Mutating a minibinder against the UPF0102 protein ENI99_09090

The target was UPF0102 protein ENI99_09090, from Gammaproteobacteria.

Target sequence: MPLPADAGARAEETARLFLERQGLRLVERNYRCRLGEIDLIMRDGATLAFVEVRYRRRSGFGSPAESITAAKQRRIIAAAMHFLQWKQGRKPPPCRFDVLAIAGKETQNIDWIKDAFQADF

Starting binder: DYKFYEDFPEADPETTEFLKSTFERKLKRYERRHGRPPSREDLKRIERKTLKMAIILDILNSRQ

Predicted complex (target, then binder):
């Protein structure tokens, strides 16, 4: 029986494939620590992109892109800090935080928001 | 008043207490040194420093 979590997993896979077609390379998925989680960690050339995947069913007209709450941003930033400290050592690469919004029953409608929020490490 | 350490509901109690006590200590030190409360930007810096310390401790405890 498919559940909302199953739809989320499909959205995440769609996002990964989309980003790979754009030339990004998967580094990690579902990275988790006690302080947060990141859906996808992708390499875009020299830059690490920490990606939050948002799935929305298509609804009425004119739905604005939903911003990530400050609390969610902090949890994503925490997980990114954990990843950089654990995996990258003394010289972390440049990084950014992206949001990839997928709308509709079919995952054709993708809105990729590069550098959607910033963290000063 | 905002309490950034409440944004981590899945943190264990020790991590939450570390975040709270460390943040409050850094905030008091800032106020003593500058004679005023921190700006919004300085508050965010204190939050990030506090979070970084908690992350380092979490990593060290994981290596045990």
């Amino acid at each position: 029986m498919p559940l909302p979590a199953d739809a989320g997993a499909r959205a995440e896979e769609t996002a990964r494939l989309f980003l790979e077609r754009q030339g990004l390379r998967l580094v990690e998925r579902n990275y988790r620590c006690r302080l947060g989680e990141i859906d996808l960690i992708m390499r875009d050339g020299a830059t690490l992109a920490f990606v939050e995947v948002r799935y929305r069913r298509r609804s009425g007209f004119g739905s604005p892109a939903e911003s990530i709450t400050a609390a969610k941003q902090r949890r994503i930033i925490a997980a990114a800090m954990h990843f950089l400290q654990w995996k990258q050592g003394r010289k972390p690469p440049p990084c950014r935080f992206d949001v990839l919004a997928i709308a509709g029953k079919e995952t054709q409608n993708i809105d990729w928001i590069k550098d959607a929020f910033q963290a000063d490490f | 008043d905002y309490k950034f350490y409440e944004d981590f509901p899945e943190a264990d109690p020790e991590t939450t207490e570390f975040l709270k006590s460390t943040f409050e200590r850094k905030l008091k030190r800032y106020e003593r040194r500058h004679g005023r409360p921190p700006s919004r930007e300085d508050l965010k810096r204190i939050e990030r420093k506090t979070l970084k310390m908690a992350i380092i401790l979490d990593i060290l405890n994981s290596r045990q």

All structures and effects on binding described here came from computation, and none was measured in an experiment.

The first mutant, R63M, was about as likely to bind as the starting design, by the model. The arginine, near the end of the binder's second helix, rested against target W86, and methionine did the same. A long side chain seemed enough for that contact, with or without a charge. The starting sequence remained the working design.

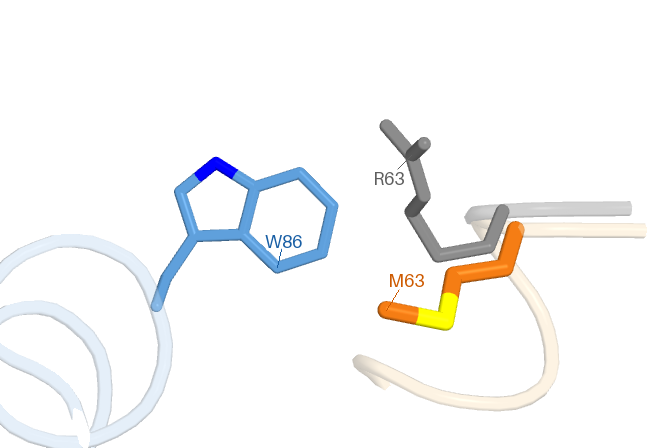
R63M beside target W86, with the old side chain in gray, the new one in orange and the target in blue. Throughout, dashed lines are the polar contacts of just the one model drawn; the discussion ignores those that don't recur across predictions.

L51A was inferior by the score and was dropped. The binder's L51, in the second helix, had lain against A78 and M81 of a target helix. With alanine there, the model could not place the binder reliably. Cutting leucine back to a methyl group probably removed needed hydrophobic contact.

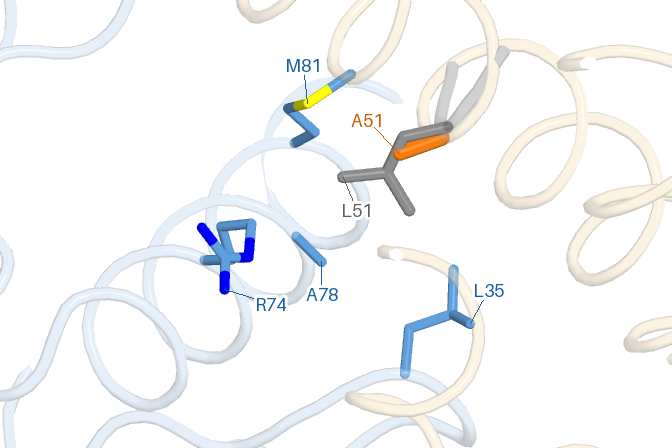
L51A with target L35, R74, A78 and M81.

One helical turn along, I55H made the binder less likely to bind, by the model. The isoleucine had fitted against target A78, M81 and H82, while the histidine mutant had no dependable binding position. A flat, polar ring was presumably a poor substitute on this largely nonpolar patch, and I55 stayed.

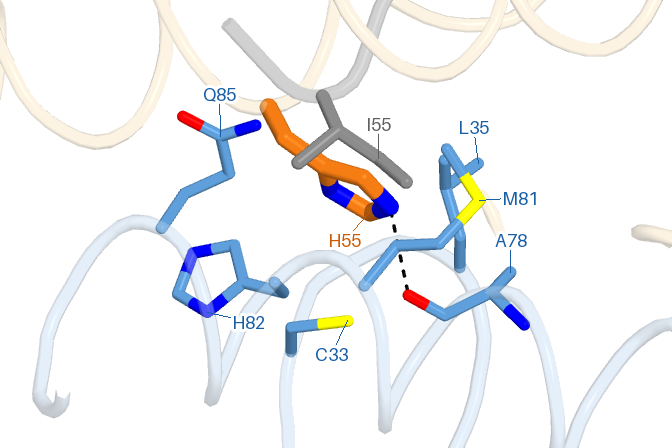
I55H with target residues including A78, M81 and H82.

S62A left the score essentially level. The serine, late in the second helix, only grazed target W86, and alanine made no consistent contact. Elsewhere, binder D12 settled against target R34. The hydroxyl appeared to contribute little in this design, and the mutation was not kept.

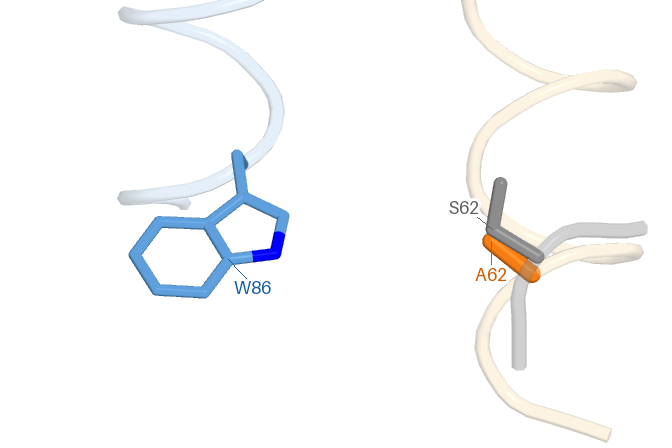
S62A next to target W86.

The model rated L51Y less likely to bind than the working design. Leucine's contacts with target A78 and M81 gave way to an uncertain placement of the whole binder. Since both alanine and the larger, more polar tyrosine lost ground, the site seemed to favor a medium-sized aliphatic side chain. Leucine was retained.

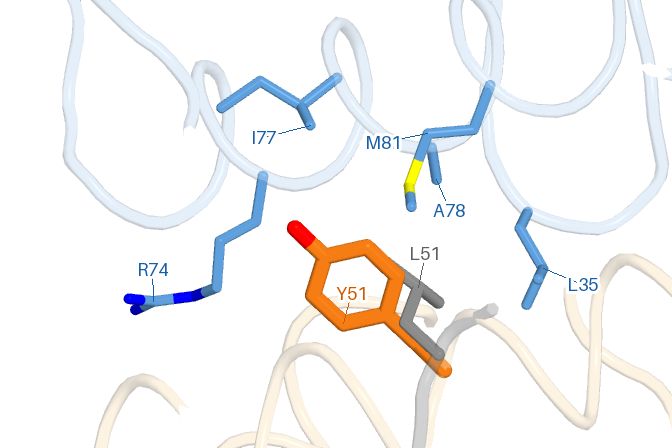
L51Y with target L35, R74, I77, A78 and M81.

With E10Q, the score hardly moved. This glutamate, in the binder's N-terminal loop, brushed target R32 and R34, and glutamine brushed only R34. Despite the nearby arginines, its negative charge apparently mattered little, and the working design stayed as it was.

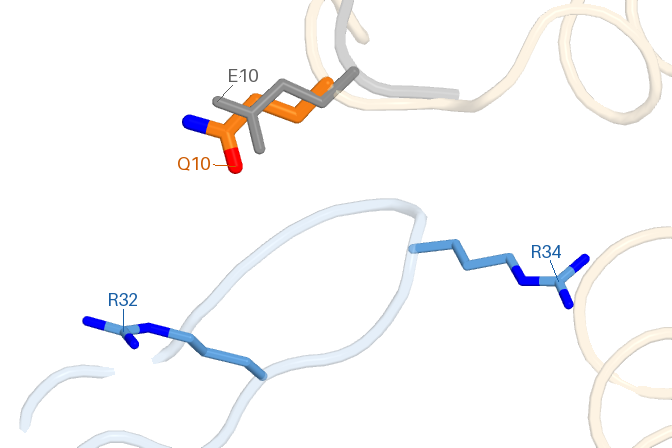
E10Q near target R32 and R34.

The combination of F8L, R48P, A54P and S62T was inferior by the score and was discarded. The binder's loop residue F8 had nestled against target L35, R74 and R75, and R48 had formed a salt bridge and a hydrogen bond with target D120. Binder A54 and S62 had only skimmed target L35 and W86, respectively. The mutant could not be positioned with confidence. Losing the aromatic ring or putting two prolines into the second helix could have been responsible, but the effects could not be separated.

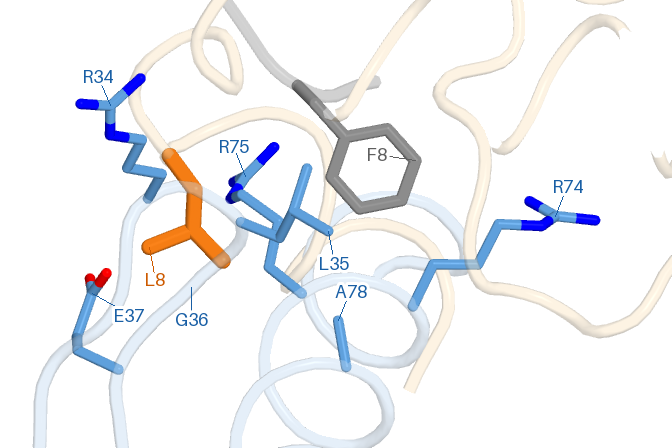
F8L, with the mutant laid onto the earlier design's pose, among target residues including L35, R74 and R75.

Together, F4N, L51F, A54P and I56V were less likely to bind, by the model, and none was kept. Binder F4, in the loop, had no regular target contact. On the second helix, L51 had met target A78 and M81, A54 had lightly touched L35, and I56 had leaned on Q85. No trustworthy complex emerged. Proline lacks the backbone NH that a helix needs, and phenylalanine may have been too bulky at position 51, though neither was tested alone.

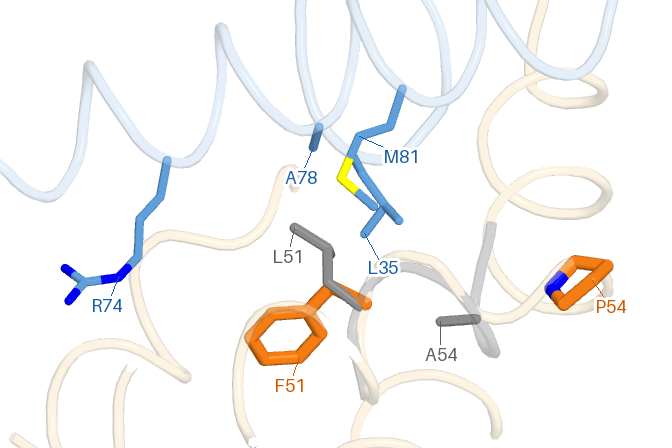
L51F and A54P, with the mutant laid onto the earlier design's pose, beside target L35, R74, A78 and M81.

E6L proved superior by the score and became the working design. Neither glutamate nor leucine at this position in the binder's loop held a steady contact with the target, so the contacts did not explain the gain. An effect on the loop's own shape was one possibility.

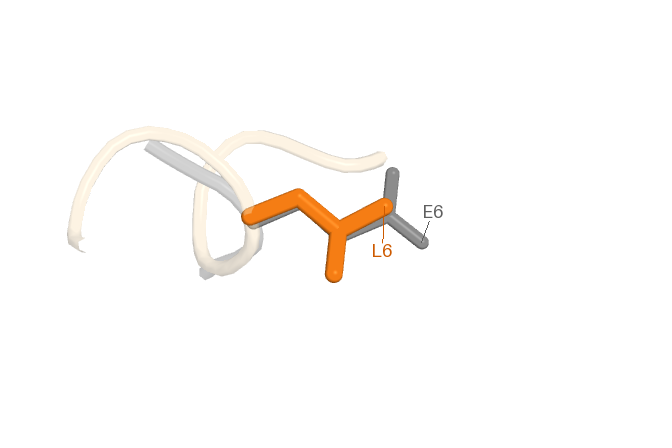
E6L, with no target residue close enough to be drawn.

Against that design, F4M was less likely to bind, by the model. The binder's F4 now lay against target R74, and with methionine the binding arrangement became uncertain. An aromatic face can sit favorably on an arginine side chain, which a flexible methionine may not have matched. F4 was kept.

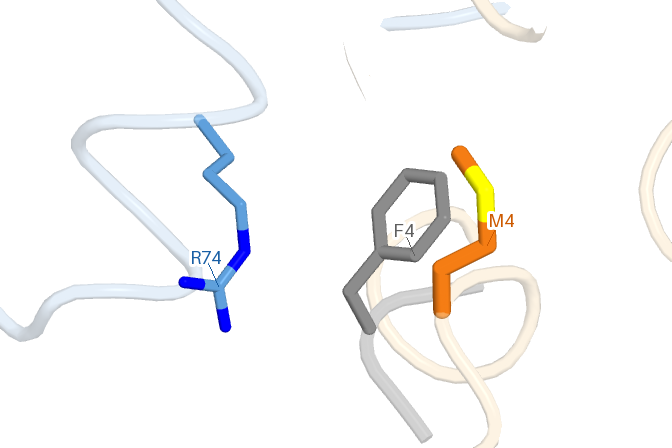
F4M beside target R74.

A mutant carrying D7V, F8I, I55F and I59F was far inferior by the score and was set aside. In the binder's loop, D7 had touched target A71, formed a salt bridge with R74 and made a backbone hydrogen bond with R75, while F8 had contacted L35, R74 and R75. In the helix, I55 had covered target L35, A78, M81 and H82, and I59 had covered H82, Q85 and W86. The model found no convincing placement. Both contact regions had been altered at once, so no single mutation could be blamed.

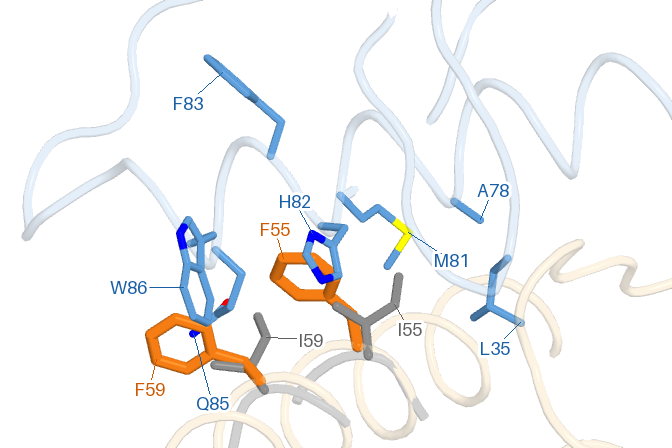
I55F and I59F, with the mutant laid onto the earlier design's pose, facing target residues including A78, M81, H82, Q85 and W86.

F8Y added just a hydroxyl, and the result was inferior by the score. Tyrosine kept the contacts with target L35 and R75 but lost the one with R74. Binder E47 also lost its salt bridge to R74, binder I55 came away from target A78, and binder E10 ended up near the like-charged target E37. The hydroxyl may have fitted poorly and shifted the surrounding interface, so phenylalanine stayed.

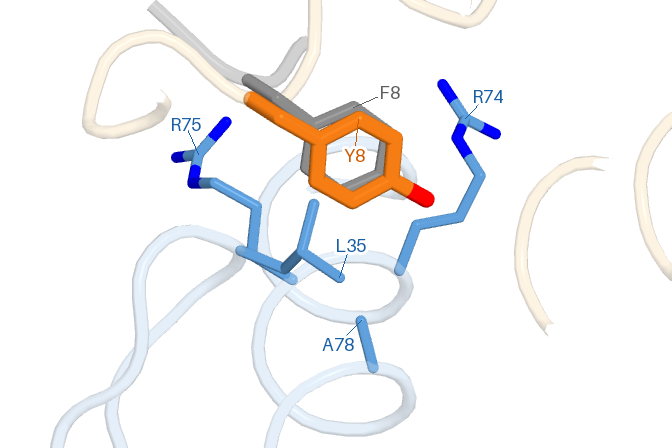
F8Y with target L35, R74, R75 and A78.

Y2S, D12P, R48F and D58E together made the binder far more likely to bind, by the model, and all four entered the working design. In the binder's loop, position 2 had no steady contact just before or after the change, while P12 traded the aspartate's salt bridge with target R34 for a close fit against that residue. In the second helix, R48 had by then been only grazing the target around I77, M81 and D120, whereas F48 sat against I77 and D120. E58 preserved the contact and salt bridge with target R34 and also reached L35 and H82.

Other contacts shifted too. Binder K52 and I56 both met target W86, and K52 gained a hydrogen bond to the backbone of target D120, while binder L51 left target M81 and I55 left H82. A new hydrophobic contact, a longer acid and a stiffer loop were all plausible contributors, but none was isolated.

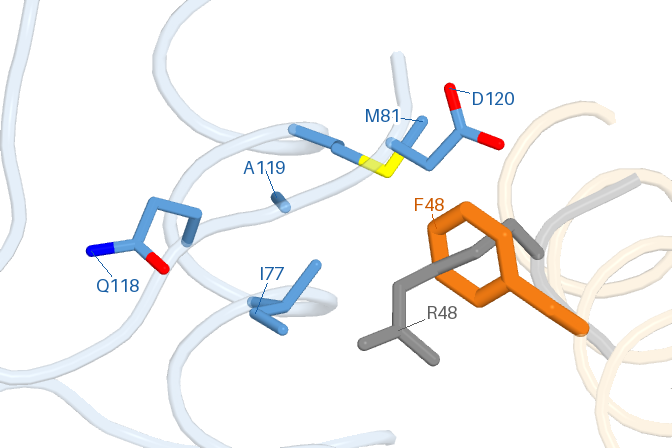
R48F with target I77, M81, Q118, A119 and D120.

N61R was superior by the score as well, and was carried forward. The asparagine, late in the binder's second helix, had only just reached target R34, whereas arginine lay against it. That brought two positive charges close together. Arginines can stack through their flat guanidinium groups, however, and binder E58 may have offset some of the repulsion.

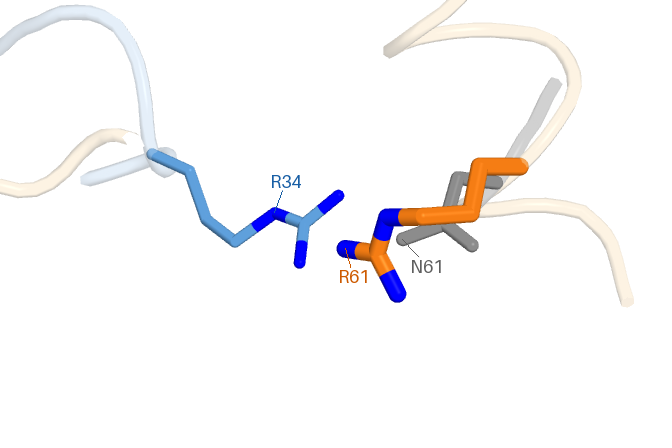
N61R next to target R34.

By the model, D7E was far less likely to bind and was rejected. Glutamate kept all the aspartate's interactions: the contact with target A71, the salt bridge with R74 and the backbone hydrogen bond with R75. Elsewhere, binder L51 lost touch with target R74 and binder I55 gained target L35. These small shifts did not account for so large a drop, though the extra methylene may have strained the loop's fit.

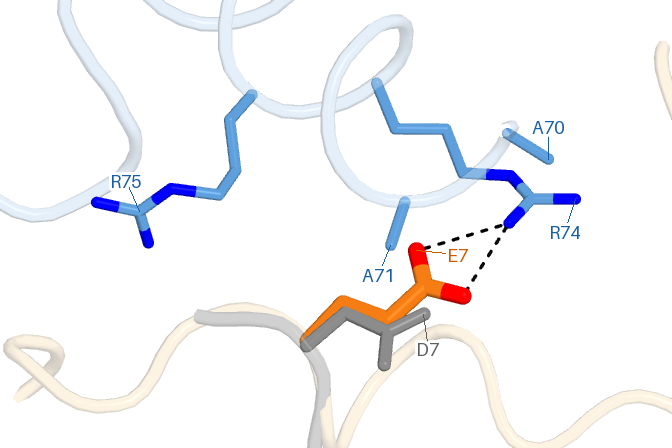
D7E with target A70, A71, R74 and R75.

D7Y, L51Q, E58P and R61N, made together, were far inferior by the score and went no further. Binder D7 and L51 had both engaged target R74, while E58 and R61 had both engaged target R34, with E58 also touching H82. The mutant had no reliable position on the target. It removed two salt-bridging acids, made a hydrophobic position polar, put proline in the helix and undid N61R, so several causes were possible.

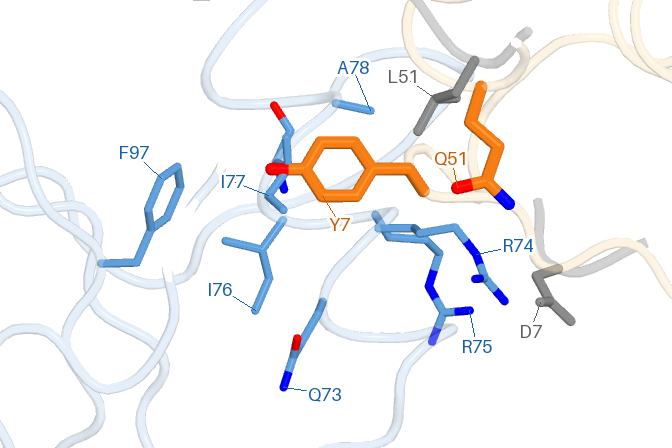
D7Y and L51Q, with the mutant laid onto the earlier design's pose, near target residues including R74, R75, I77 and A78.

Reversing a charge with E10R made no real difference to the score. Binder E10 had by now formed a salt bridge with target R32. Arginine instead lay against the like-charged R32 and against R34, and formed a salt bridge with target E37. One ion pair seemed to replace another, consistent with the earlier tolerance of glutamine here. E10 stayed.

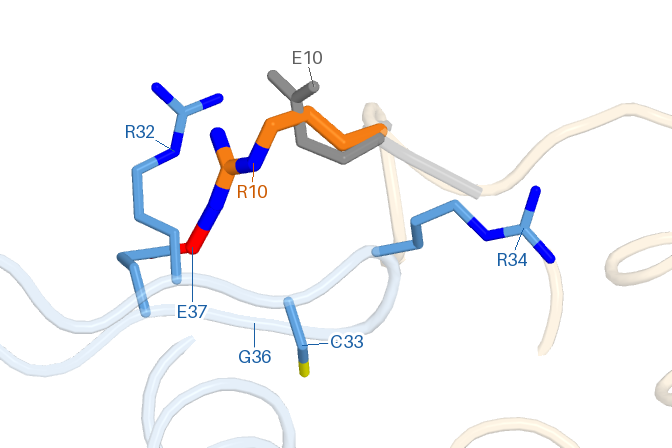
E10R with target residues including R32, R34 and E37.

The model judged the set A11E, K52W, E58N and R63Y far less likely to bind, and it was not adopted. The binder's loop residue A11 had shared a backbone-to-backbone hydrogen bond with target R34. In the helix, K52 had rested on target M81 and W86, E58 had paired with R34 and touched H82, and R63 had hydrogen-bonded to Q85 near the like-charged K87. The mutant's placement was too uncertain to show new contacts. Crowding by tryptophan or loss of the E58 salt bridge might have contributed, but this remained unresolved.

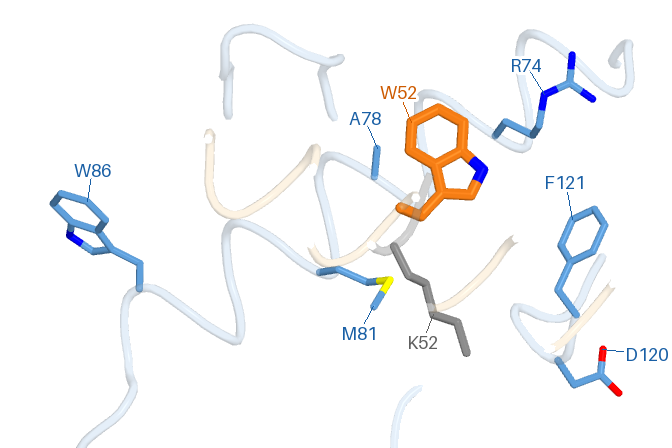
K52W with target residues including M81, W86 and D120.

T15V was neither superior nor inferior by the score. The threonine, in the binder's first helix, skimmed target R34 and L35. The similarly shaped but nonpolar valine made firmer contact with L35, and binder E14 gained a salt bridge to target R34. These additions brought no clear predicted benefit, and the mutation was left out.

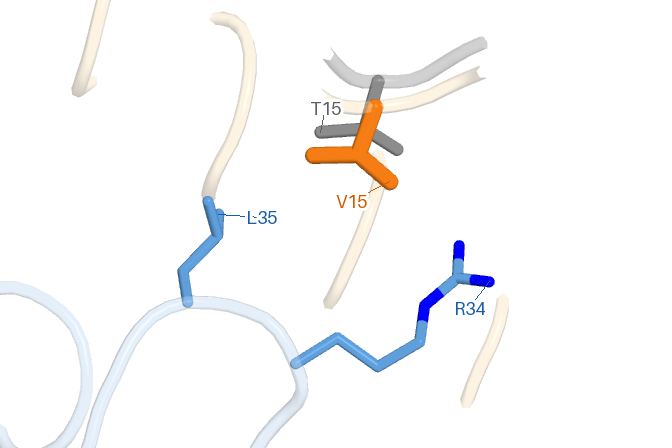
T15V beside target R34 and L35.

The best design overall therefore carried Y2S, E6L, D12P, R48F, D58E and N61R. By the model, it was far more likely to bind than the starting design, and its interface was predicted with confidence.

Final binder: DSKFYLDFPEAPPETTEFLKSTFERKLKRYERRHGRPPSREDLKRIEFKTLKMAIILEILRSRQ

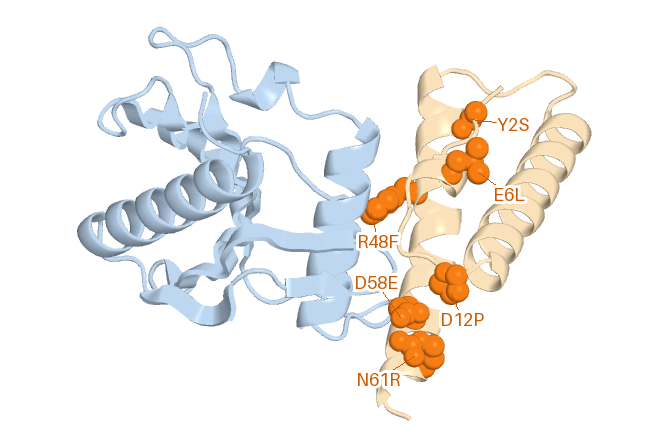
The whole final complex, with the target in pale blue, the binder in pale orange and the side chains that differ from the start as orange spheres.

For this target, the predictions favored a binder that combined a precisely fitted loop with a largely hydrophobic helix face. In the loop, they favored aspartate at position 7 against target R74 and R75, and phenylalanine at positions 4 and 8, both against R74, with F8 also covering L35 and R75. In the helix, they favored leucine at 51, which ended up against target R74, and isoleucine at 55 on target A78 and M81. Binder F48, K52, I56 and I59 extended that face from target I77 to W86, although none was tested singly. Target R34 was best surrounded by the backbone of binder A11 and the side chains of P12, E58 and R61, of which only R61 had a benefit shown on its own. Leucine at 6 was also favored, without any direct contact.

The predictions argued against even conservative changes at binder positions 7 and 8, and against methionine at 4, a tiny or bulky polar residue at 51, and histidine at 55. Prolines in the second helix appeared only in inferior combinations and looked best avoided. Positions 10, 15, 62 and 63 tolerated the single substitutions tried, and the contacts gained at 10 and 15 did not translate into better predicted binding.